Changing a nanobody against a bacterial CPCC domain protein

The surface this nanobody covers is a patch of short strands and loops on a bacterial cysteine-rich CPCC domain-containing protein. It mixes aspartates and glutamates with small polar and nonpolar residues. Every structure described here is a computed model, and every binding outcome is a prediction drawn from such models, not a measurement.

Target sequence: MAVDASLHACPCCGKRTLPERGHYDICDNCDWEDDPSQESSPDRGGGANVVSLEEARKNYAKYGVSDPVDCTR

Starting nanobody: QVQLQESGGGLVQAGGSLRLSCAASGRTSSIYAMGWYRQAPGKEREFVATIARYGRTNYADSVKGRFTISRDNAKNTVYLQMNSLKPEDTAVYYCAAIRSKRLFREGIGVENVDYWGQGTQVTVSS

Computed backbone of the complex, before any changes:
């Protein structure tokens, strides 16, 4: 689909998974929900995601997901 | 922005089975959980089953052991396998989608559902 080149990078993992930025879409790679307030305040938890963006990035680097506690089944 | 289309409803004898399907289209990347609710004549719409993005399921006590929810992530489709059907299961079954991880954490009541399908009738004859 022509839209592949127009996918946007996830703020947490950097993969092009989001159809738009800042619209609460959930990244298919790392499960980060793209809450614009958490992107604007990267140290803030308790938004759409329990963890902050800063913490999610560290989690992704270590575990391959934005929140390993939230992603357990 | 999200459209939900149910199928699979119908008339069945008590003790029988039906499988409902719900296909989501539109902005499906914003959907965290999908599920089924039902409304019998003269009653309020009630929770039946949900399945979250990573497969966590929840069931109403009245359907545990008889109904199984499942999903196909590639097709954005959820299924409800309904076995051992009883006349009390007669209702309009609504597909539901919950967009936010935050809302899903707060509960599965009807007030937390973001999108509804138009419903499919299930009638279980005695």
């Amino acid at each position: 689909m022509a839209v592949d080149a127009s996918l946007h990078a996830c703020p947490c993992c950097g993969k092009r998974t989001l159809p738009e930025r800042g619209h609460y879409d959930i990244c298919d790679n790392c499960d980060w929900e793209d809450d614009p307030s958490q992107e604007s305040s990267p140290d803030r938890g308790g938004g759409a995601n329990v963890v902050s963006l800063e913490e999610a990035r560290k989690n992704y680097a270590k575990y391959g997901v934005s929140d390993p506690v939230d992603c357990t089944r | 922005q999200v459209q939900l289309q149910e199928s699979g409803g119908g008339l069945v004898q008590a003790g029988g089975s039906l499988r409902l399907s719900c296909a989501a289209s539109g902005r499906t990347s914003s959907i965290y959980a999908m599920g089924w609710y039902r409304q019998a004549p003269g009653k309020e719409r009630e929770f039946v089953a949900t399945i979250a993005r990573y497969g966590r399921t929840n069931y109403a006590d009245s359907v545990k052991g008889r109904f199984t929810i499942s999903r196909d992530n590639a097709k954005n489709t959820v299924y409800l396998q309904m076995n051992s059907l009883k006349p009390e299961d007669t209702a309009v079954y609504y597909c539901a989608a919950i967009r936010s991880k935050r809302l899903f954490r707060e509960g599965i009541g009807v007030e937390n559902v973001d999108y509804w399908g138009q419903g499919t009738q299930v009638t279980v004859s005695s």

Residues are numbered sequentially along each chain, not by an antibody scheme. All mutations lie in the nanobody's binding loops, CDR1, CDR2 and CDR3. Each step is made on the best design so far and compared with it, beginning with the starting nanobody, which has no reliable placement on the target.

1. Would threonine in place of Ser30 and glycine in place of Arg53 tighten or loosen the grip on the target? Loosen it, by prediction. These positions sit in CDR1 and CDR2, but neither version settles convincingly on the target, so contacts cannot explain the decline. The starting design stays.

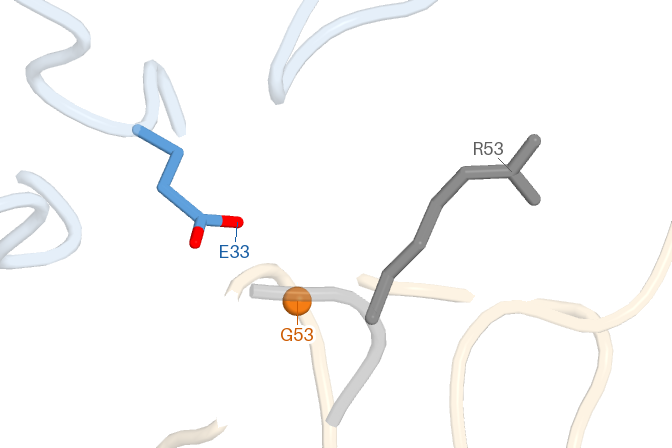
Glycine in place of Arg53 near target Glu33, with the old binder laid onto the new pose, the old side chain gray, the new residue orange and the target blue. In every panel, a dashed line is a polar contact in that particular model; the text follows the consensus of the predictions, so the two can differ.

2. Would glycine in place of Ser100 disrupt binding? No, it enhances predicted binding, and the nanobody now takes a defined position. Gly100, in CDR3, only grazes target Glu33, so direct contact explains little. Glycine may give the loop the room or flexibility to seat its neighbor Lys101 among the target's acidic side chains. The mutation is carried forward.

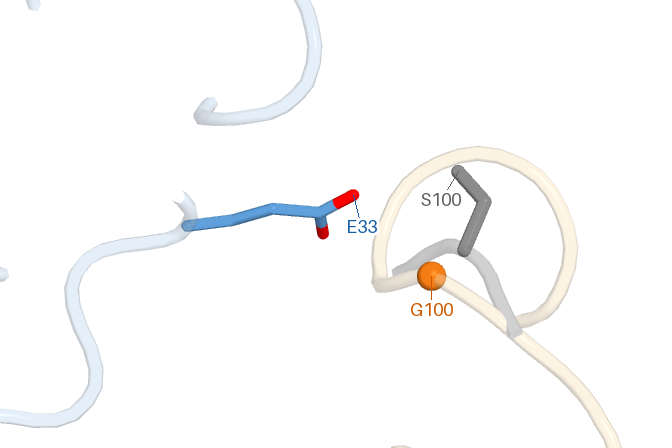
Glycine in place of Ser100, with target Glu33.

3. What is the verdict on arginine in place of Gly100 with serine in place of Lys101: a help, a hindrance, or neither? A large predicted hindrance. Lys101 forms salt bridges with target Asp31 and Asp70 and hydrogen bonds to target Asn49 and the Asp31 backbone, while its own backbone bonds to target Glu33. Serine lacks that reach and charge, and arginine may crowd the loop. The variant has no dependable pose, and either mutation could be responsible. Both are dropped.

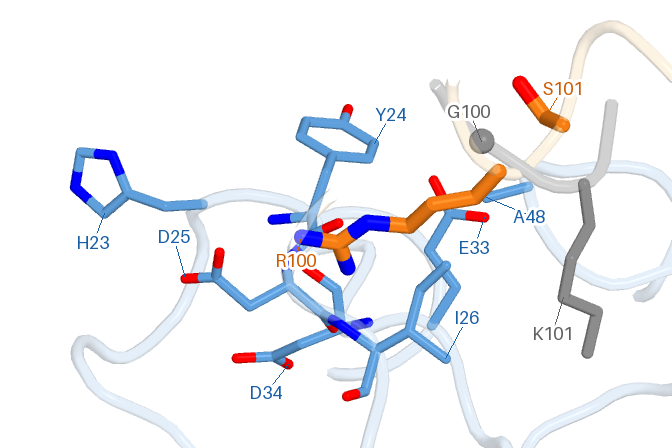
Serine in place of Lys101 and arginine in place of Gly100, laid onto the earlier pose near target Tyr24, Glu33 and Ala48.

4. Can you tell whether asparagine in place of Tyr32, asparagine in place of Lys101 and glutamine in place of Arg102 improve or worsen binding? They worsen it greatly in the model. Beforehand, Tyr32 of CDR1 rests against target Ile26, and Arg102 of CDR3 hydrogen bonds to the backbone of target Gly46 and Gly47. With an aromatic ring and two positive charges gone together, no clear placement remains and the blame cannot be divided. None is kept.

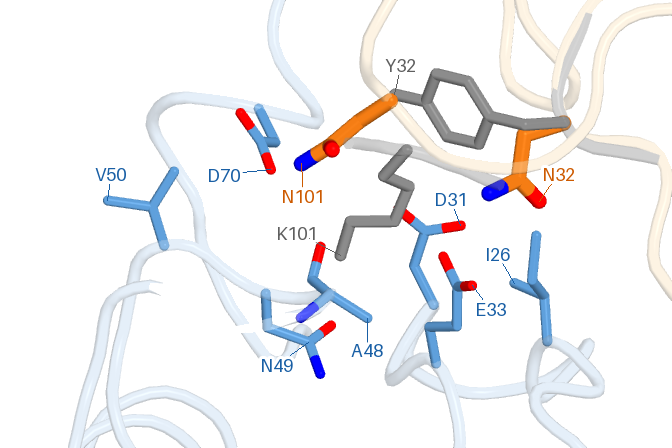
Asparagine in place of both Lys101 and Tyr32, laid onto the earlier pose near target Ile26, Asp31 and Asp70.

5. Is glutamine in place of Lys101 an upgrade or a downgrade for binding? A steep predicted downgrade, and the nanobody loses its defined position. Glutamine can still hydrogen bond, but it cannot form salt bridges with target Asp31 and Asp70. Because this mutation comes alone, it suggests that lysine's charge, carried on a long side chain, anchors the loop. Lys101 stays.

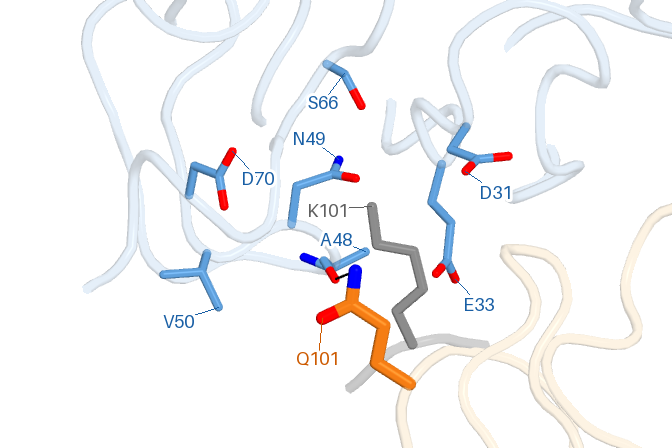
Glutamine in place of Lys101, with target Asp31, Glu33, Asn49 and Asp70.

6. Do lysine in place of Arg27, tryptophan in place of Ser29 and asparagine in place of Arg105 strengthen the hold on the target? No, modeled binding gets far weaker. In CDR1, Arg27 pairs with the charges of target Glu20 and Asp25. Ser29 nestles against target Pro19 and Asp25, hydrogen bonds to Asp25, and bonds backbone to backbone with target Ile26. In CDR3, Arg105 bonds to the backbone of target Gly47 and Ala48. Tryptophan may be too large for the serine's niche, but the variant cannot be placed reliably and the cause is not isolated. All are discarded.

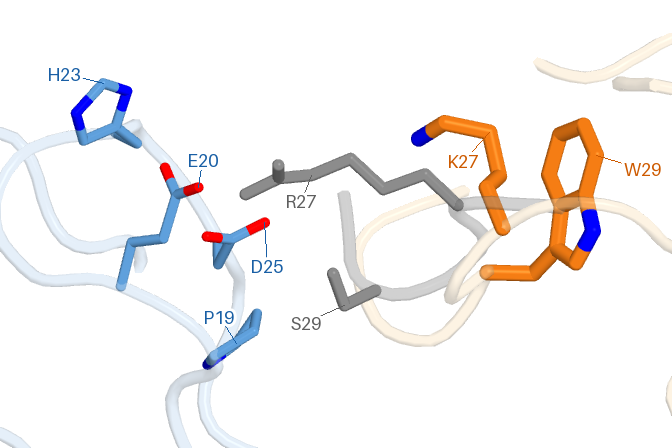
Lysine in place of Arg27 and tryptophan in place of Ser29, laid onto the earlier pose near target Pro19, Glu20 and Asp25.

7. Would threonine in place of Ser29, phenylalanine in place of Tyr32 and proline in place of Gly100 tighten or loosen the grip? Loosen it greatly, the model predicts, leaving no trustworthy pose. Threonine adds a methyl group where serine meets target Asp25, phenylalanine removes the hydroxyl from the ring beside target Ile26, and proline restricts a backbone that glycine leaves free. Any of these could matter, and none is retained.

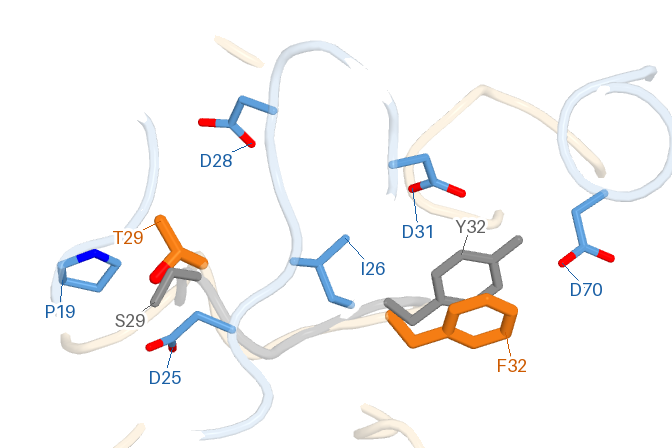
Threonine in place of Ser29 and phenylalanine in place of Tyr32, laid onto the earlier pose near target Pro19, Asp25 and Ile26.

8. Would tyrosine in place of Lys101 disrupt binding? Yes, predicted binding is badly disrupted, and the placement becomes uncertain. A bulky neutral ring cannot replace the salt bridges to target Asp31 and Asp70. Since the slimmer glutamine also fares poorly, lost charge is a likelier common cause than size. Lysine remains.

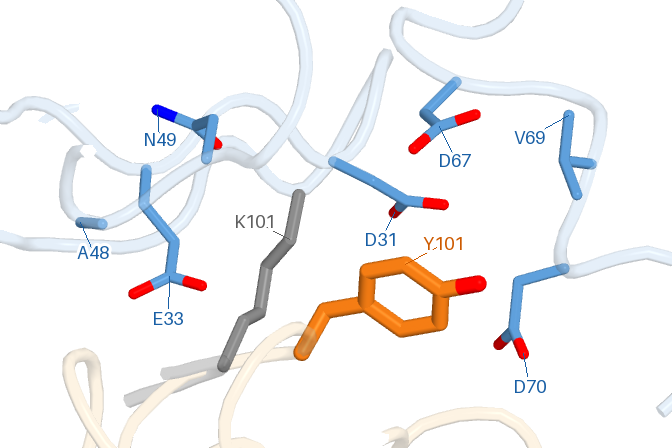
Tyrosine in place of Lys101, with target Asp31, Glu33 and Asp70.

9. Is tryptophan in place of Gly55 with histidine in place of Arg102 a help, a hindrance, or neither? A major hindrance to computed binding. Gly55 of CDR2 only brushes target Arg73, while Arg102 reaches the backbone of target Gly46 and Gly47. Tryptophan could crowd or distort CDR2, and histidine is shorter and usually neutral, but without a credible pose their effects remain guesses. Neither is kept.

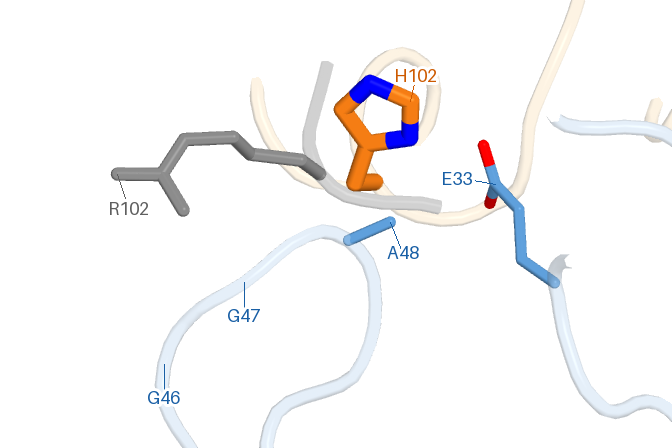
Histidine in place of Arg102, with target Gly46, Gly47 and Ala48.

10. Can you tell whether tyrosine in place of Lys101 and asparagine in place of Arg102 improve or worsen binding? They worsen it sharply, by prediction. CDR3 gives up the side chains that engage target Asp31, Asp70, Gly46 and Gly47, and no settled pose emerges. The tyrosine is very damaging alone, so this step says little about the asparagine. Both are set aside.

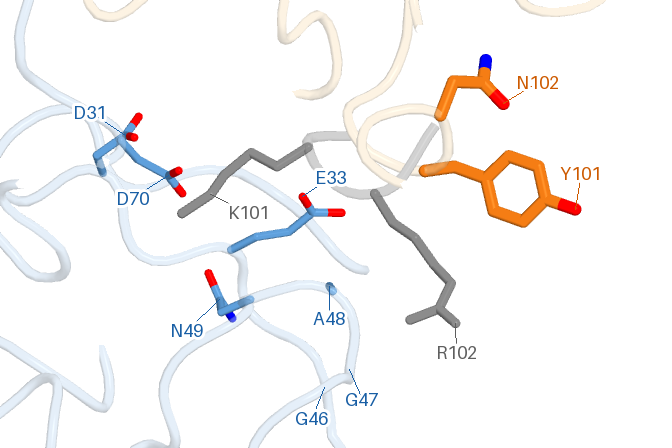
Tyrosine in place of Lys101 and asparagine in place of Arg102, laid onto the earlier pose near target Asp31, Gly47 and Asp70.

11. For binding, is valine in place of Arg105 an upgrade or a downgrade? A predicted downgrade, with the nanobody's position left in doubt. Arg105 lies against target Val50 and hydrogen bonds to the backbone of target Gly47 and Ala48. Valine offers a nonpolar surface but has neither the length nor the side-chain donors for those bonds, which probably explains the loss. Arg105 stays.

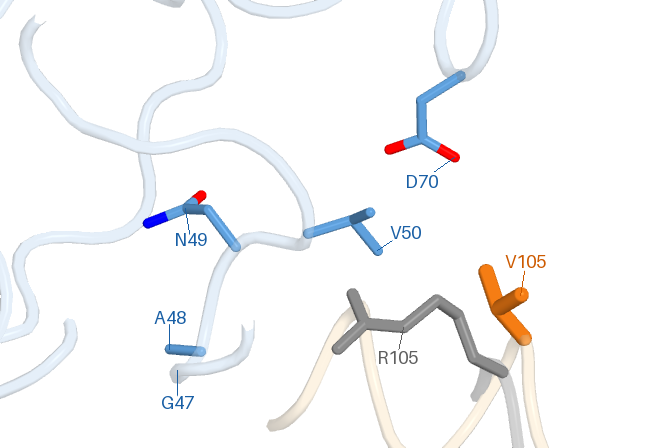
Valine in place of Arg105, with target Gly47, Ala48 and Val50.

12. Do arginine in place of Tyr32, methionine in place of Arg53 and tyrosine in place of Gly100 strengthen the hold? No, expected binding gets much weaker. Tyr32 and Arg53 both press against target Ile26, and Arg53 forms a salt bridge with target Asp28. Methionine cannot keep that bridge, position 32 loses its ring, and position 100 gains bulk. The variant finds no convincing seat, and these effects cannot be separated. The best design so far still carries only Gly100 as a mutation.

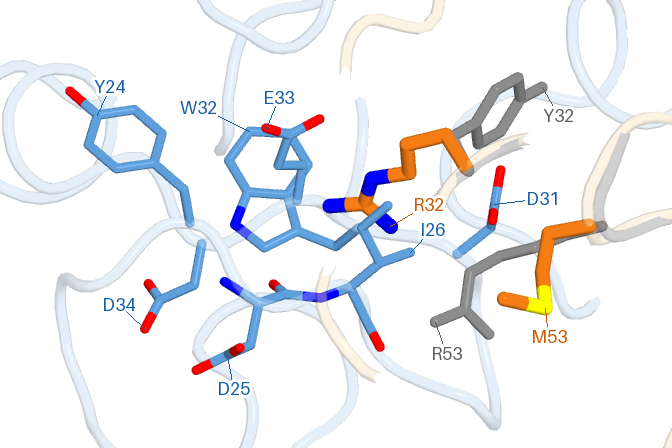
Arginine in place of Tyr32 and methionine in place of Arg53, laid onto the earlier pose near target Asp25, Ile26 and Asp31.

13. Would arginine in place of Tyr54 and alanine in place of Asp114 tighten or loosen the grip? Tighten it, according to the model. In CDR2, Arg54 keeps the tyrosine's packing against target Asp31 and Cys71, and trades a hydrogen bond to target Arg73 for one to the backbone of target Asn29. Position 114, in CDR3, makes no lasting contact either way, and Lys101 loses its salt bridge to target Asp31. Both mutations make the nanobody more positive, which may suit this acidic surface, though neither can take the credit alone. Both are carried forward.

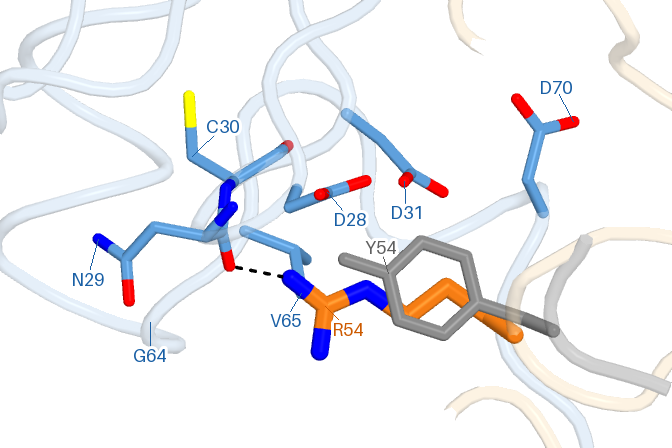
Arginine in place of Tyr54, with target Asn29, Asp31 and Asp70.

14. Would glutamine in place of Arg102 disrupt binding? No, predicted binding looks about the same. The hydrogen bonds to the backbone of target Gly46 and Gly47 give way to glancing contact with target Gly47 and Ala48. Those bonds therefore seem dispensable here, which hints that the other mutations drive the loss in step 4. With no gain, the glutamine is not adopted.

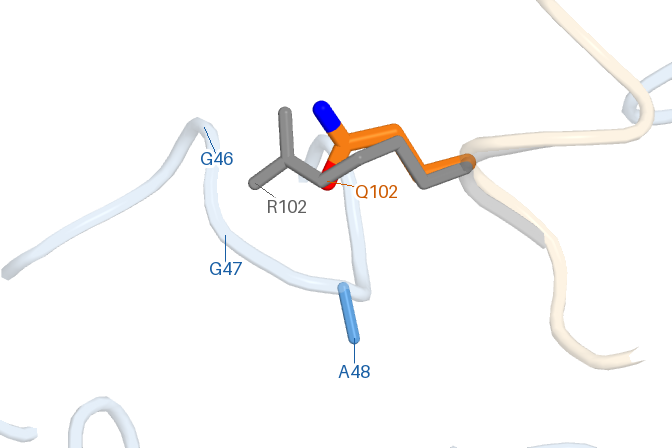
Glutamine in place of Arg102, with target Gly46, Gly47 and Ala48.

15. What is the verdict on proline in place of Ile108: a help, a hindrance, or neither? A help to predicted binding. Neither residue stays in touch with the target, so contacts do not explain the gain. Proline might stiffen CDR3 in a useful shape, but that is conjecture. Pro108 joins the best design so far.

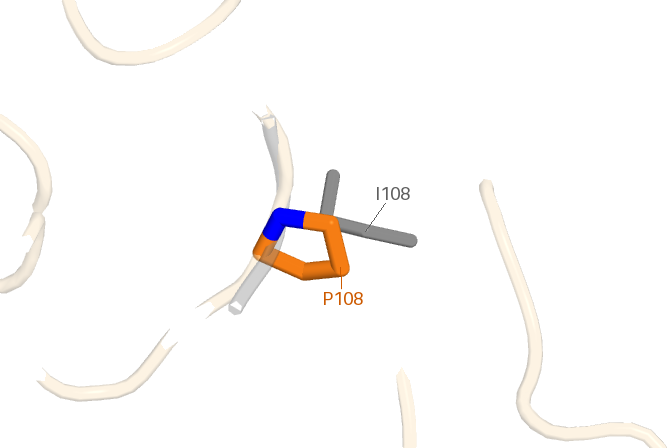
Proline in place of Ile108, with no target residue near enough to draw.

16. Can you tell whether serine in place of Ala52, lysine in place of Arg102 and tyrosine in place of Phe104 improve or worsen binding? They improve it, by prediction. Tyr104 in CDR3 leans on target Cys71, where phenylalanine has no regular contact. Lys102 gives up the arginine's bond to the target Gly47 backbone and only skims Gly47 and Ala48, while position 52 in CDR2 remains without a steady partner. Elsewhere, Tyr32 gains contact with target Cys71, and Arg54 leaves target Asn29 to bond with the backbone of target Asp67 and lie against Asp70. Closer packing around Cys71 may underlie the gain, but the credit belongs to the set, and all three are kept.

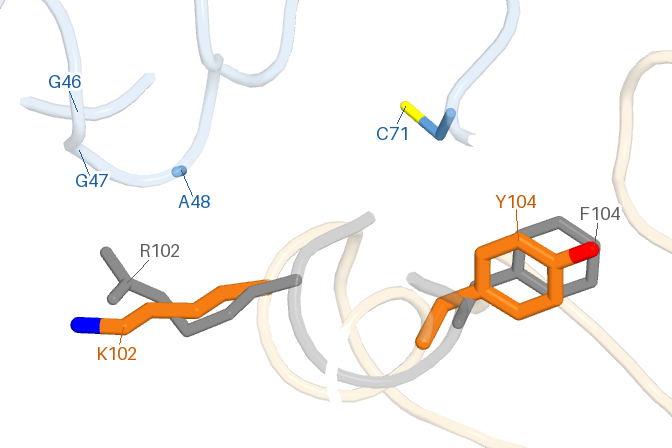
Lysine in place of Arg102 and tyrosine in place of Phe104, with target Gly47, Ala48 and Cys71.

17. Is isoleucine in place of Tyr32 with alanine in place of Arg54 an upgrade or a downgrade? A downgrade in modeled binding. Ile32 still meets target Ile26 but loses the tyrosine's contact with target Cys71 and its hydrogen bond to target Asp70. Ala54 touches target Arg73, forfeiting the arginine's salt bridge to Asp70 and its contacts with target Asp31 and Asp67. Lys101 and Tyr104 also part from Cys71, and the nanobody's Arg56 from target Thr72, suggesting that this whole region loosens. Neither mutation is kept.

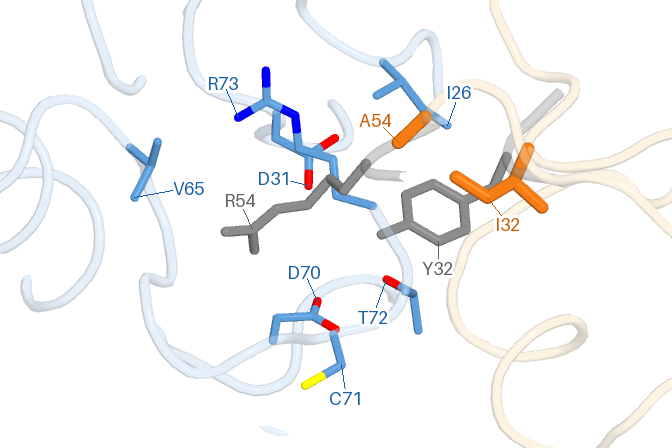
Alanine in place of Arg54 and isoleucine in place of Tyr32, with target Ile26, Asp70, Cys71 and Arg73.

The best design overall comes from step 16 and carries Ser52, Arg54, Gly100, Lys102, Tyr104, Pro108 and Ala114. It is predicted to bind far better than the starting nanobody, although its modeled interface is only moderately certain.

Final nanobody: QVQLQESGGGLVQAGGSLRLSCAASGRTSSIYAMGWYRQAPGKEREFVATISRRGRTNYADSVKGRFTISRDNAKNTVYLQMNSLKPEDTAVYYCAAIRGKKLYREGPGVENVAYWGQGTQVTVSS

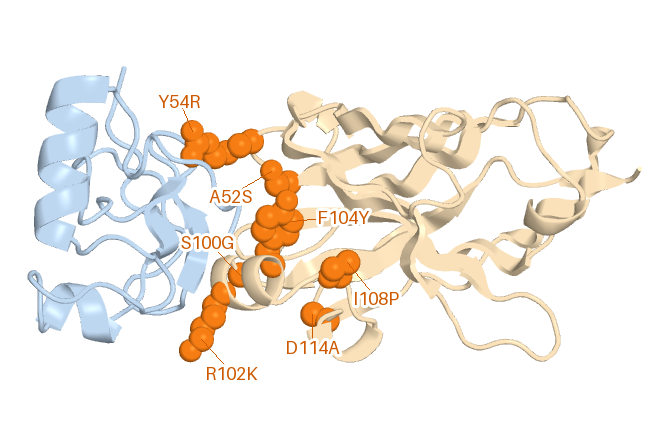
The whole final complex, with the target pale blue, the nanobody pale orange and the side chains that differ from the start as orange spheres.

What does this target want from a binder? The predictions favor long, positive side chains facing its acidic residues. In the final model, Arg27 pairs with target Glu20 and Asp25, Arg53 with target Asp28, Arg54 with target Asp70, and Lys101 once again with target Asp31. Arg105 donates hydrogen bonds to the target backbone at Gly47, Ala48 and Arg73. Single mutations support Lys101 and Arg105 directly, while the case for the others rests on contacts and combined mutations.

Around these charges, the models favor a small Ser29 against the target strand at Asp25 and Ile26, Tyr32 spanning target Ile26, Asp70 and Cys71, Tyr104 on target Cys71, and Arg56 on target Thr72. They also favor glycine at nanobody position 100 and proline at 108, perhaps for loop shape, while position 102 tolerates some variety. They argue most clearly against neutral replacements for Lys101 and a short nonpolar residue at 105. More tentatively, they discourage bulk at 29, 55 or 100, and removing Tyr32 and Arg54 together.